# Minibinder design against the Hedgehog/Intein (Hint) domain-containing protein of Thioclava sp. SK-1

Target sequence: MQLAQDMVVLTGIAQGATVSTLEGDLPVEYLTPGDRVITRSGARVLRAVTVTQVEAPMIRVQAGSLGHGRPGQDLLLGSETRVLLRDWRAKALFGRDQVLIEVAMLKDGRYVAEVSAHTNMFSLHFDMPEVIYVDGVELEADPEITCS

Starting binder: NVEEFFQAIINFFKKLGNGILALAFQRIYEEFEEIEEKGLSSSEREELLRKLEEQLAAFKEGREDYEGDPSDPINEAFDAFIEVYEEIIKALQ

Structure prediction before any mutation:
Amino acid sequence: MQLAQDMVVLTGIAQGATVSTLEGDLPVEYLTPGDRVITRSGARVLRAVTVTQVEAPMIRVQAGSLGHGRPGQDLLLGSETRVLLRDWRAKALFGRDQVLIEVAMLKDGRYVAEVSAHTNMFSLHFDMPEVIYVDGVELEADPEITCS
Amino acid sequence: NVEEFFQAIINFFKKLGNGILALAFQRIYEEFEEIEEKGLSSSEREELLRKLEEQLAAFKEGREDYEGDPSDPINEAFDAFIEVYEEIIKALQ
Repeated sequence: MQLAQDMVVLTGIAQGATVSTLEGDLPVEYLTPGDRVITRSGARVLRAVTVTQVEAPMIRVQAGSLGHGRPGQDLLLGSETRVLLRDWRAKALFGRDQVLIEVAMLKDGRYVAEVSAHTNMFSLHFDMPEVIYVDGVELEADPEITCS
Repeated sequence: NVEEFFQAIINFFKKLGNGILALAFQRIYEEFEEIEEKGLSSSEREELLRKLEEQLAAFKEGREDYEGDPSDPINEAFDAFIEVYEEIIKALQ
């Protein structure tokens, strides 16, 4: 168990979300070290999974609200989790076709909204920074691990 | 003054819980502040206006393709944003 009681968990994927792997789309809670996860860099070996039980504000992204049918179901994320924008927001706000941005910055009060949640939060750790596919949404899997 | 105007709008959308529109105005303000700090030639000003018009066009297209309920009150906020954005572009011309 990680240091859950006194920590604010700002990044991660709530239980129930599905992650694309070489064995198919699997619930994040089924992933174990050694699994081959599909990333934008190719398939990568999952090195560790951090699980923290939280009762905290999180960001709910309603199914389909990020364009292209993404996410495929409602997705609950830590507020600082960076997701890949590929719809009109990327061009309208940043002048780009794609941009990684903290999901909390996309709040519109309706389809991307802050909610209070009680859930298990998962962080997936790889040898290098990776962008994974969670319910069809590209997002950064592994915040940098530091000793600070 | 201009800074107070932008901050009031940004804070208004933040209070409404609409981070996207607050972010949009924050980025417009940053472009305007850069103009005041550095000064722009006529060609740089024209390029900035083209950039802002391109971003507004993308926003209008996305607004039309928004996958939410078209009758949702949030769409009135997007329409108000478009109107203010257009006035800013006119003021820069």

All structures and binding outcomes here were computed, and none was confirmed by experiment.

## 1. Q55->L + I74->M

This variant was built from the starting binder, the initial working design, and was predicted to be much the weaker of the two. Binder Q55 had rested against target A92, and binder I74 against target D108. The variant had no reliable placement, and neither substitution could be singled out. It was dropped.

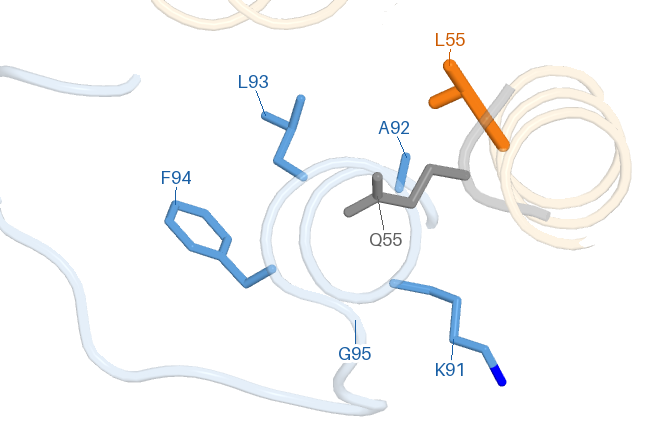
Q55->L near target A92 and G95, with the old side chain in gray, the new one in orange and target residues in blue. Here and below, any dashes link polar atoms that lie close in one sampled model; only those that persist from model to model count as bonds in the text.

## 2. N18->K + Y66->F

Introducing N18->K + Y66->F gave looser predicted binding, and the pair was dropped. Binder N18, in a loop, had only grazed target K107 and D108. Binder Y66 had lain against target W88 and Y111 and hydrogen-bonded to D108. Phenylalanine lacks that hydroxyl, and lysine might repel K107, but without a dependable pose both explanations remained tentative.

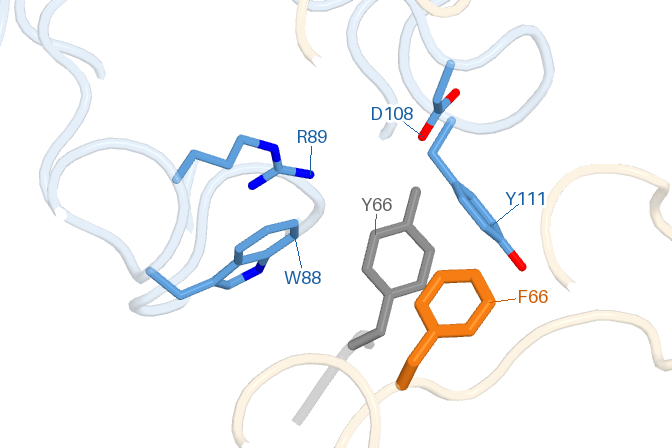
Y66->F overlaid on the earlier pose, near target W88, D108 and Y111.

## 3. D65->Y + F78->Y

D65->Y + F78->Y improved modelled binding and entered the working design. Binder position 65 made no consistent target contact before or after. In helix 4, position 78 gave up target W88 and only brushed D108.

Elsewhere, binder L21 and A24 gained contact with target L93, binder I20 traded target R89 for F94, and binder Y66 lost its hydrogen bond to D108. Better hydrophobic coverage by helix 2 may explain the gain, though neither substitution was tested alone.

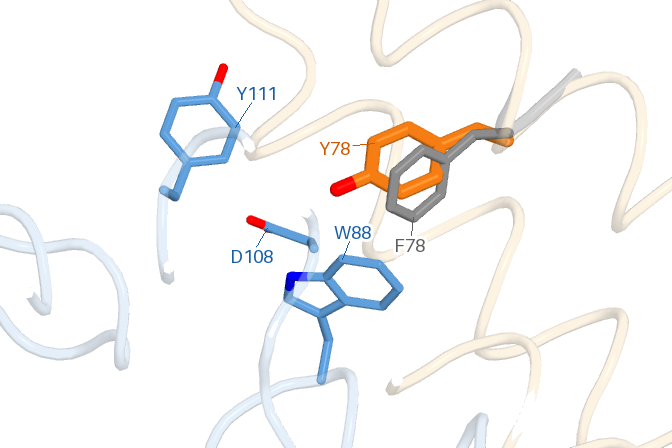
F78->Y near target W88, D108 and Y111.

## 4. I20->S + Y66->E

I20->S + Y66->E was a winner for predicted binding and was carried forward. Binder S20 lost isoleucine's contacts with target L93 and F94 but kept L106 and the backbone hydrogen bond to K107. It added a second bond to the K107 backbone, a natural partner for a small hydroxyl side chain.

Binder E66 still lay against target W88, while binder D72 stopped packing against target R110 but retained their salt bridge. The polar side chains may have suited these partly polar surroundings, but the credit could not be divided.

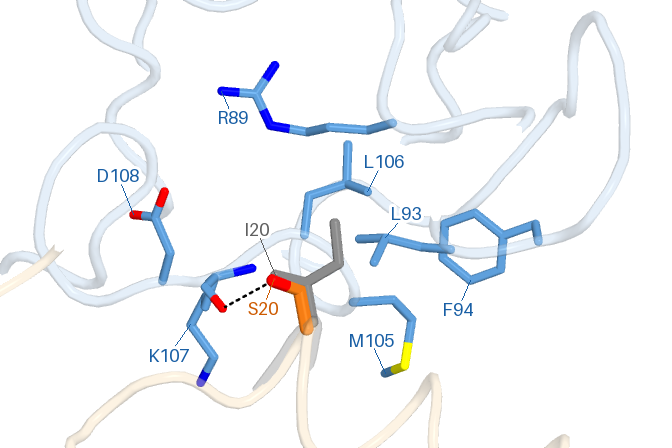
I20->S near target L93, F94, L106 and K107.

## 5. F59->M

The interaction made by the F59->M variant lost much of the working design's predicted strength, and no credible pose remained. Binder F59, in helix 3, had covered target W88, A92 and L93. Methionine is also hydrophobic, so the result suggested that this patch needed the broad, rigid ring. F59 stayed.

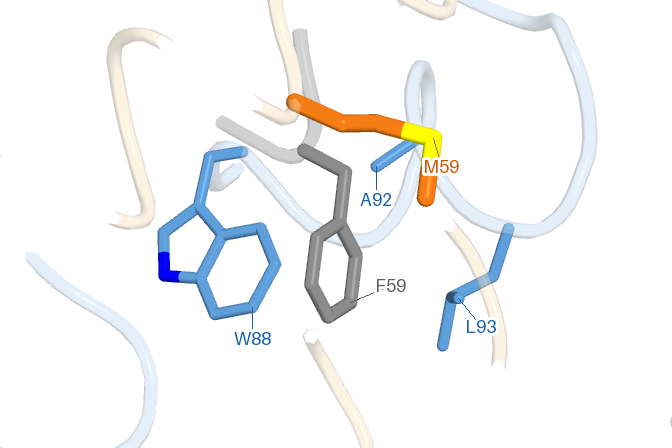
F59->M overlaid on the earlier pose, near target W88, A92 and L93.

## 6. D72->W

In predicted standing, D72->W fell far below the working design and was discarded. Binder loop residue D72 had formed a salt bridge with target R110. Tryptophan removed the charge and added bulk, either of which could explain why the variant had no reliable placement.

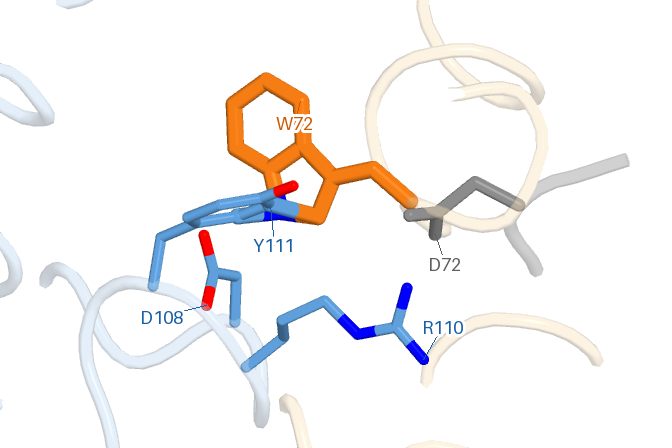
D72->W near target D108, R110 and Y111.

## 7. G19->T

The G19->T variant was built from the working design and was predicted to bind about equally well. At the start of helix 2, binder T19 preserved glycine's backbone hydrogen bond to target K107 and added packing against M105 and K107. There appeared to be room for a small side chain, but no clear benefit, so G19 stayed.

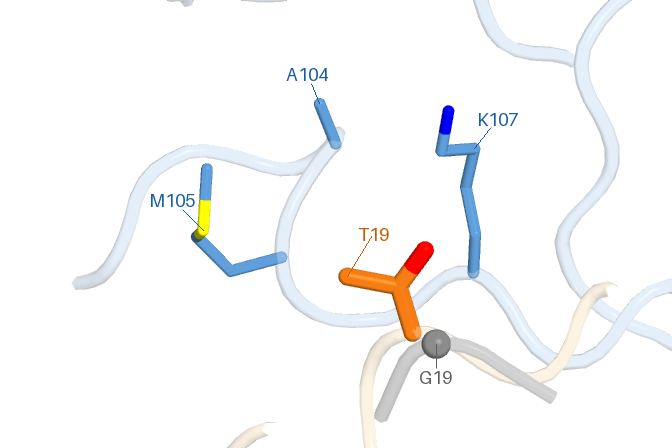
G19->T near target M105 and K107.

## 8. A24->M + F59->V

Introducing A24->M + F59->V gave far looser predicted binding, with no trustworthy pose. Binder A24 had sat against target L93, where methionine might be crowded. Valine at binder position 59 was probably too small to span target W88, A92 and L93. Neither substitution was kept.

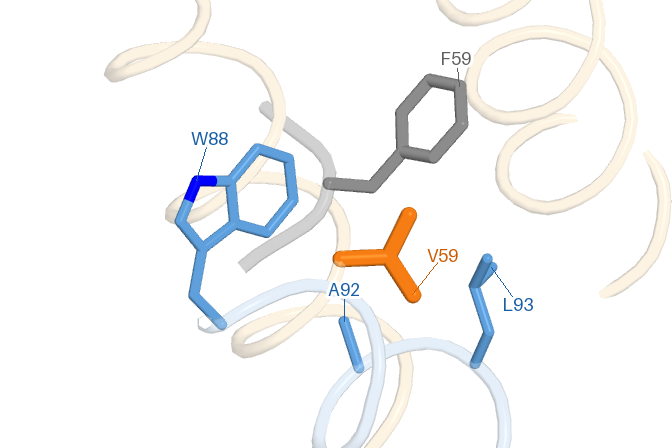
F59->V near target W88, A92 and L93.

## 9. F59->I + G62->D

F59->I + G62->D made modelled binding much worse and was rejected. Isoleucine removed the binder ring that had covered target W88, A92 and L93, while aspartate put a charge where binder G62 had skimmed W88. No convincing pose emerged. Given variant 5, losing the ring may have been enough.

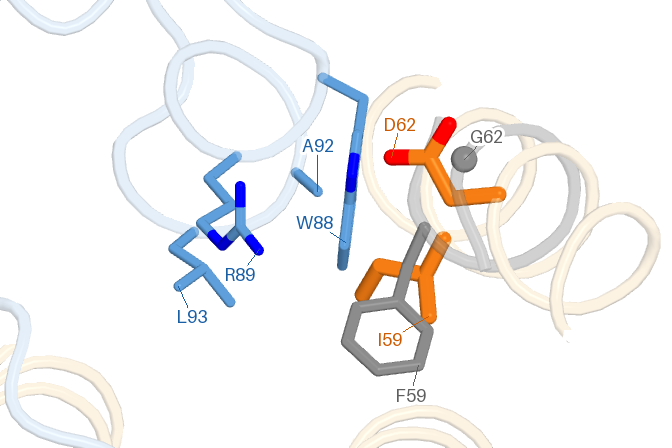
F59->I + G62->D overlaid on the earlier pose, near target W88, R89, A92 and L93.

## 10. L23->I + D72->P

L23->I + D72->P was a heavy loser for predicted binding and was dropped. Binder L23 had fitted against target F94 and M105, and isoleucine branches closer to the backbone. Proline could not maintain binder D72's salt bridge to target R110 and would constrain the loop. The pose was too uncertain to separate these effects.

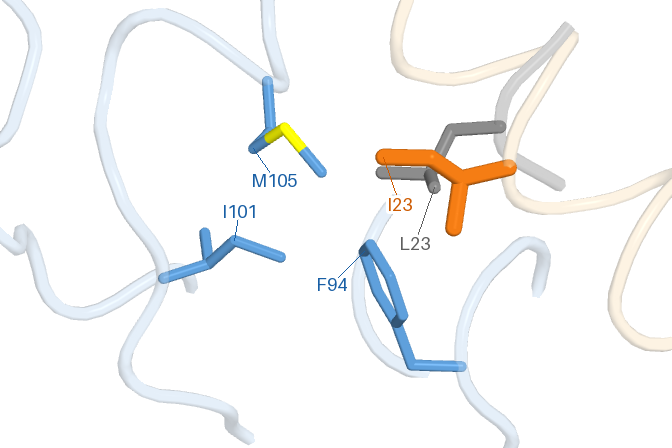
L23->I near target F94, I101 and M105.

## 11. D72->F

The interaction made by the D72->F variant was predicted to be far weaker than the working design's, and its geometry was unresolved. As with tryptophan, an aromatic side chain did not make up for the salt bridge to target R110. This again suggested a need for the binder's acidic residue, and D72 stayed.

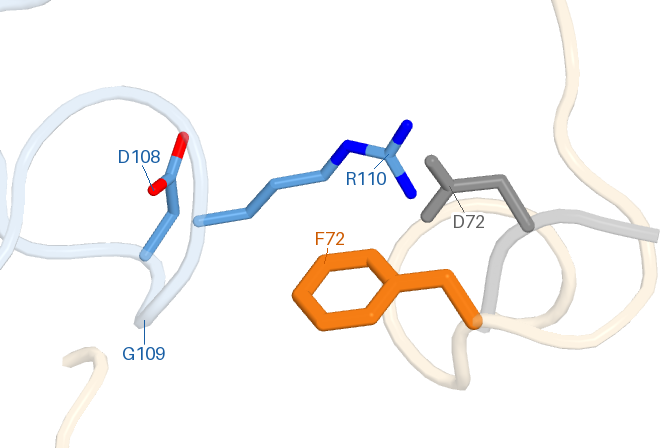
D72->F near target D108, G109 and R110.

## 12. G19->R + F59->R

G19->R + F59->R badly underperformed the working design in the predictions and was discarded. Binder G19 had bonded to the backbone of target K107, whose positive side chain might repel arginine. Replacing binder F59 removed the ring and put a charge by the hydrophobic W88, A92 and L93 patch of the target. No dependable pose was found.

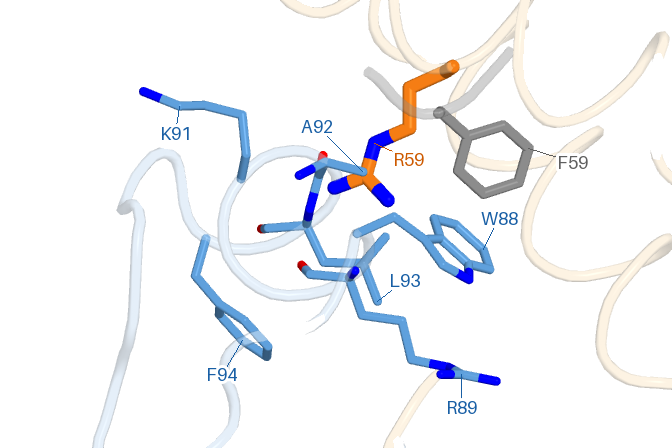
F59->R overlaid on the earlier pose, near target W88, A92 and L93.

## 13. E54->Q + I74->L

The E54->Q + I74->L variant, built from the working design, was predicted to be much the weaker binder and was set aside. Binder E54 had lightly touched target K91, and binder I74 had lain against target D108 and R110. Lost charge attraction or altered shape could have mattered, but these contacts did not explain why such mild changes left no reliable pose.

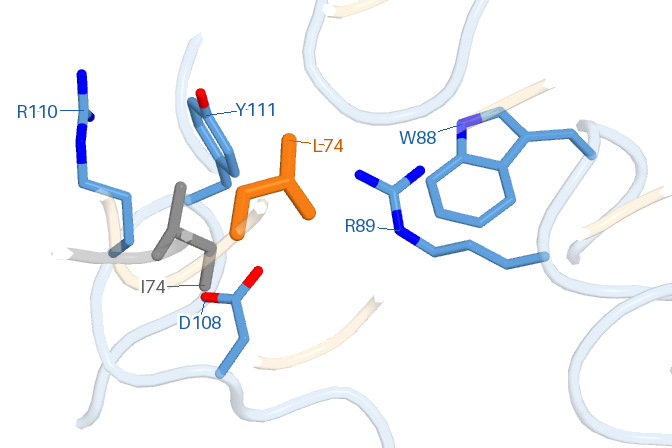
I74->L overlaid on the earlier pose, near target D108, R110 and Y111.

## 14. S20->E + A58->D

Introducing S20->E + A58->D loosened predicted binding greatly, and the pair was dropped. Binder S20 had met target L106 and the K107 backbone, while binder A58 had nestled against target K91 and A92. Larger, charged side chains may have been hard to bury there despite the nearby lysines, although there was no credible pose to check.

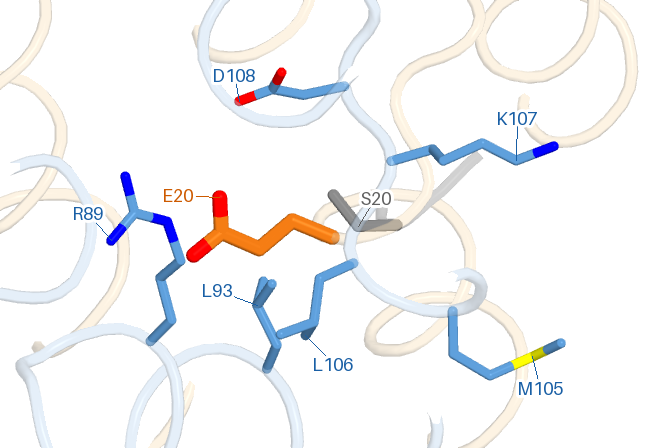
S20->E overlaid on the earlier pose, near target L106 and K107.

## 15. D72->H + I74->Y

D72->H + I74->Y made modelled binding much worse and was not kept. Binder H72 met target Y111 in place of the R110 salt bridge, and binder Y74 kept target D108 but exchanged R110 for W88.

The binder shifted, losing the backbone bonds from its G17 and G19 to target G109 and K107, and the contact between its N18 and target D108. Binder L16, G17 and N18 found new partners in target D108, K107 and M105, respectively, which apparently did not compensate.

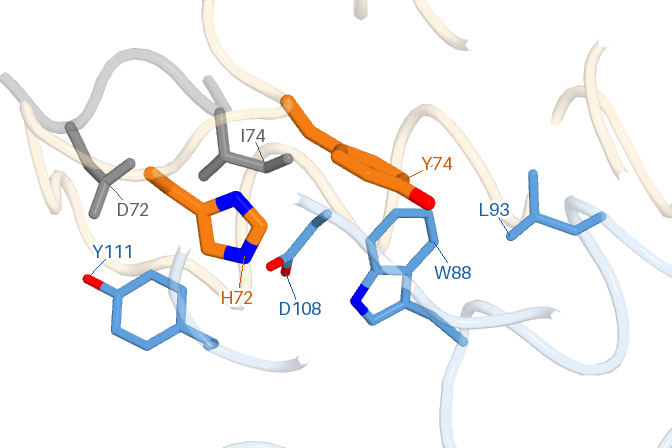
D72->H + I74->Y with the old binder overlaid on the new pose, near target W88, D108 and Y111.

## 16. Q55->R

Q55->R was a winner for predicted binding and joined the working design. Binder R55, in helix 3, kept glutamine's packing against target A92 and G95 but lost its hydrogen bond to the A92 backbone. Binder E66 also came near the like-charged target D87. These changes did not account for the gain.

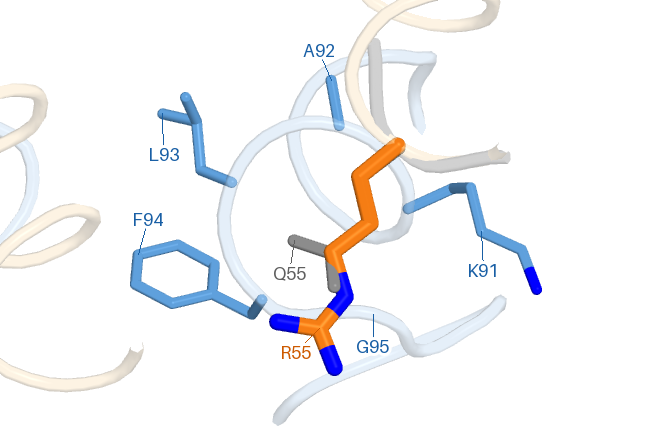
Q55->R near target A92 and G95.

## The resulting design

Final binder: NVEEFFQAIINFFKKLGNGSLALAFQRIYEEFEEIEEKGLSSSEREELLRKLEERLAAFKEGREYEEGDPSDPINEAYDAFIEVYEEIIKALQ

The best design carried I20->S + Q55->R + D65->Y + Y66->E + F78->Y. It had a confidently modelled interface and was predicted to bind far better than the starting binder.

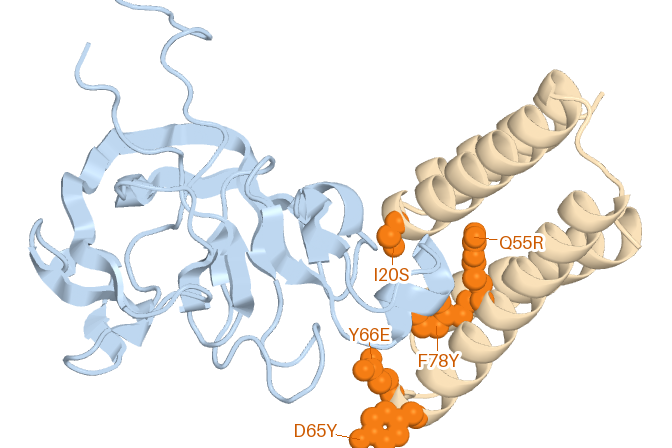
The final complex, with the target in pale blue, the binder in pale orange and side chains that differ from the start as orange spheres.

## What the target favored

The predictions favored hydrophobic coverage of target W88, A92, L93 and F94. Binder F59 was central, with L21, A24 and F81 against target L93, L23 against F94 and M105, and A58 against K91 and A92. Arginine outperformed glutamine at binder position 55.

Along target K107 to G109, they favored backbone hydrogen bonds from binder G17, G19 and S20, with glycine or threonine at 19. Acidic binder residues met the target's arginines: D72 paired with R110, and E66 with R89 while also hydrogen-bonding to W88.

The clearest changes to avoid were removing the F59 ring or the D72 charge, each of which sharply weakened predicted binding alone. Binder I74, against target D108, R110 and Y111, also looked worth preserving, though its replacements were tried only in pairs.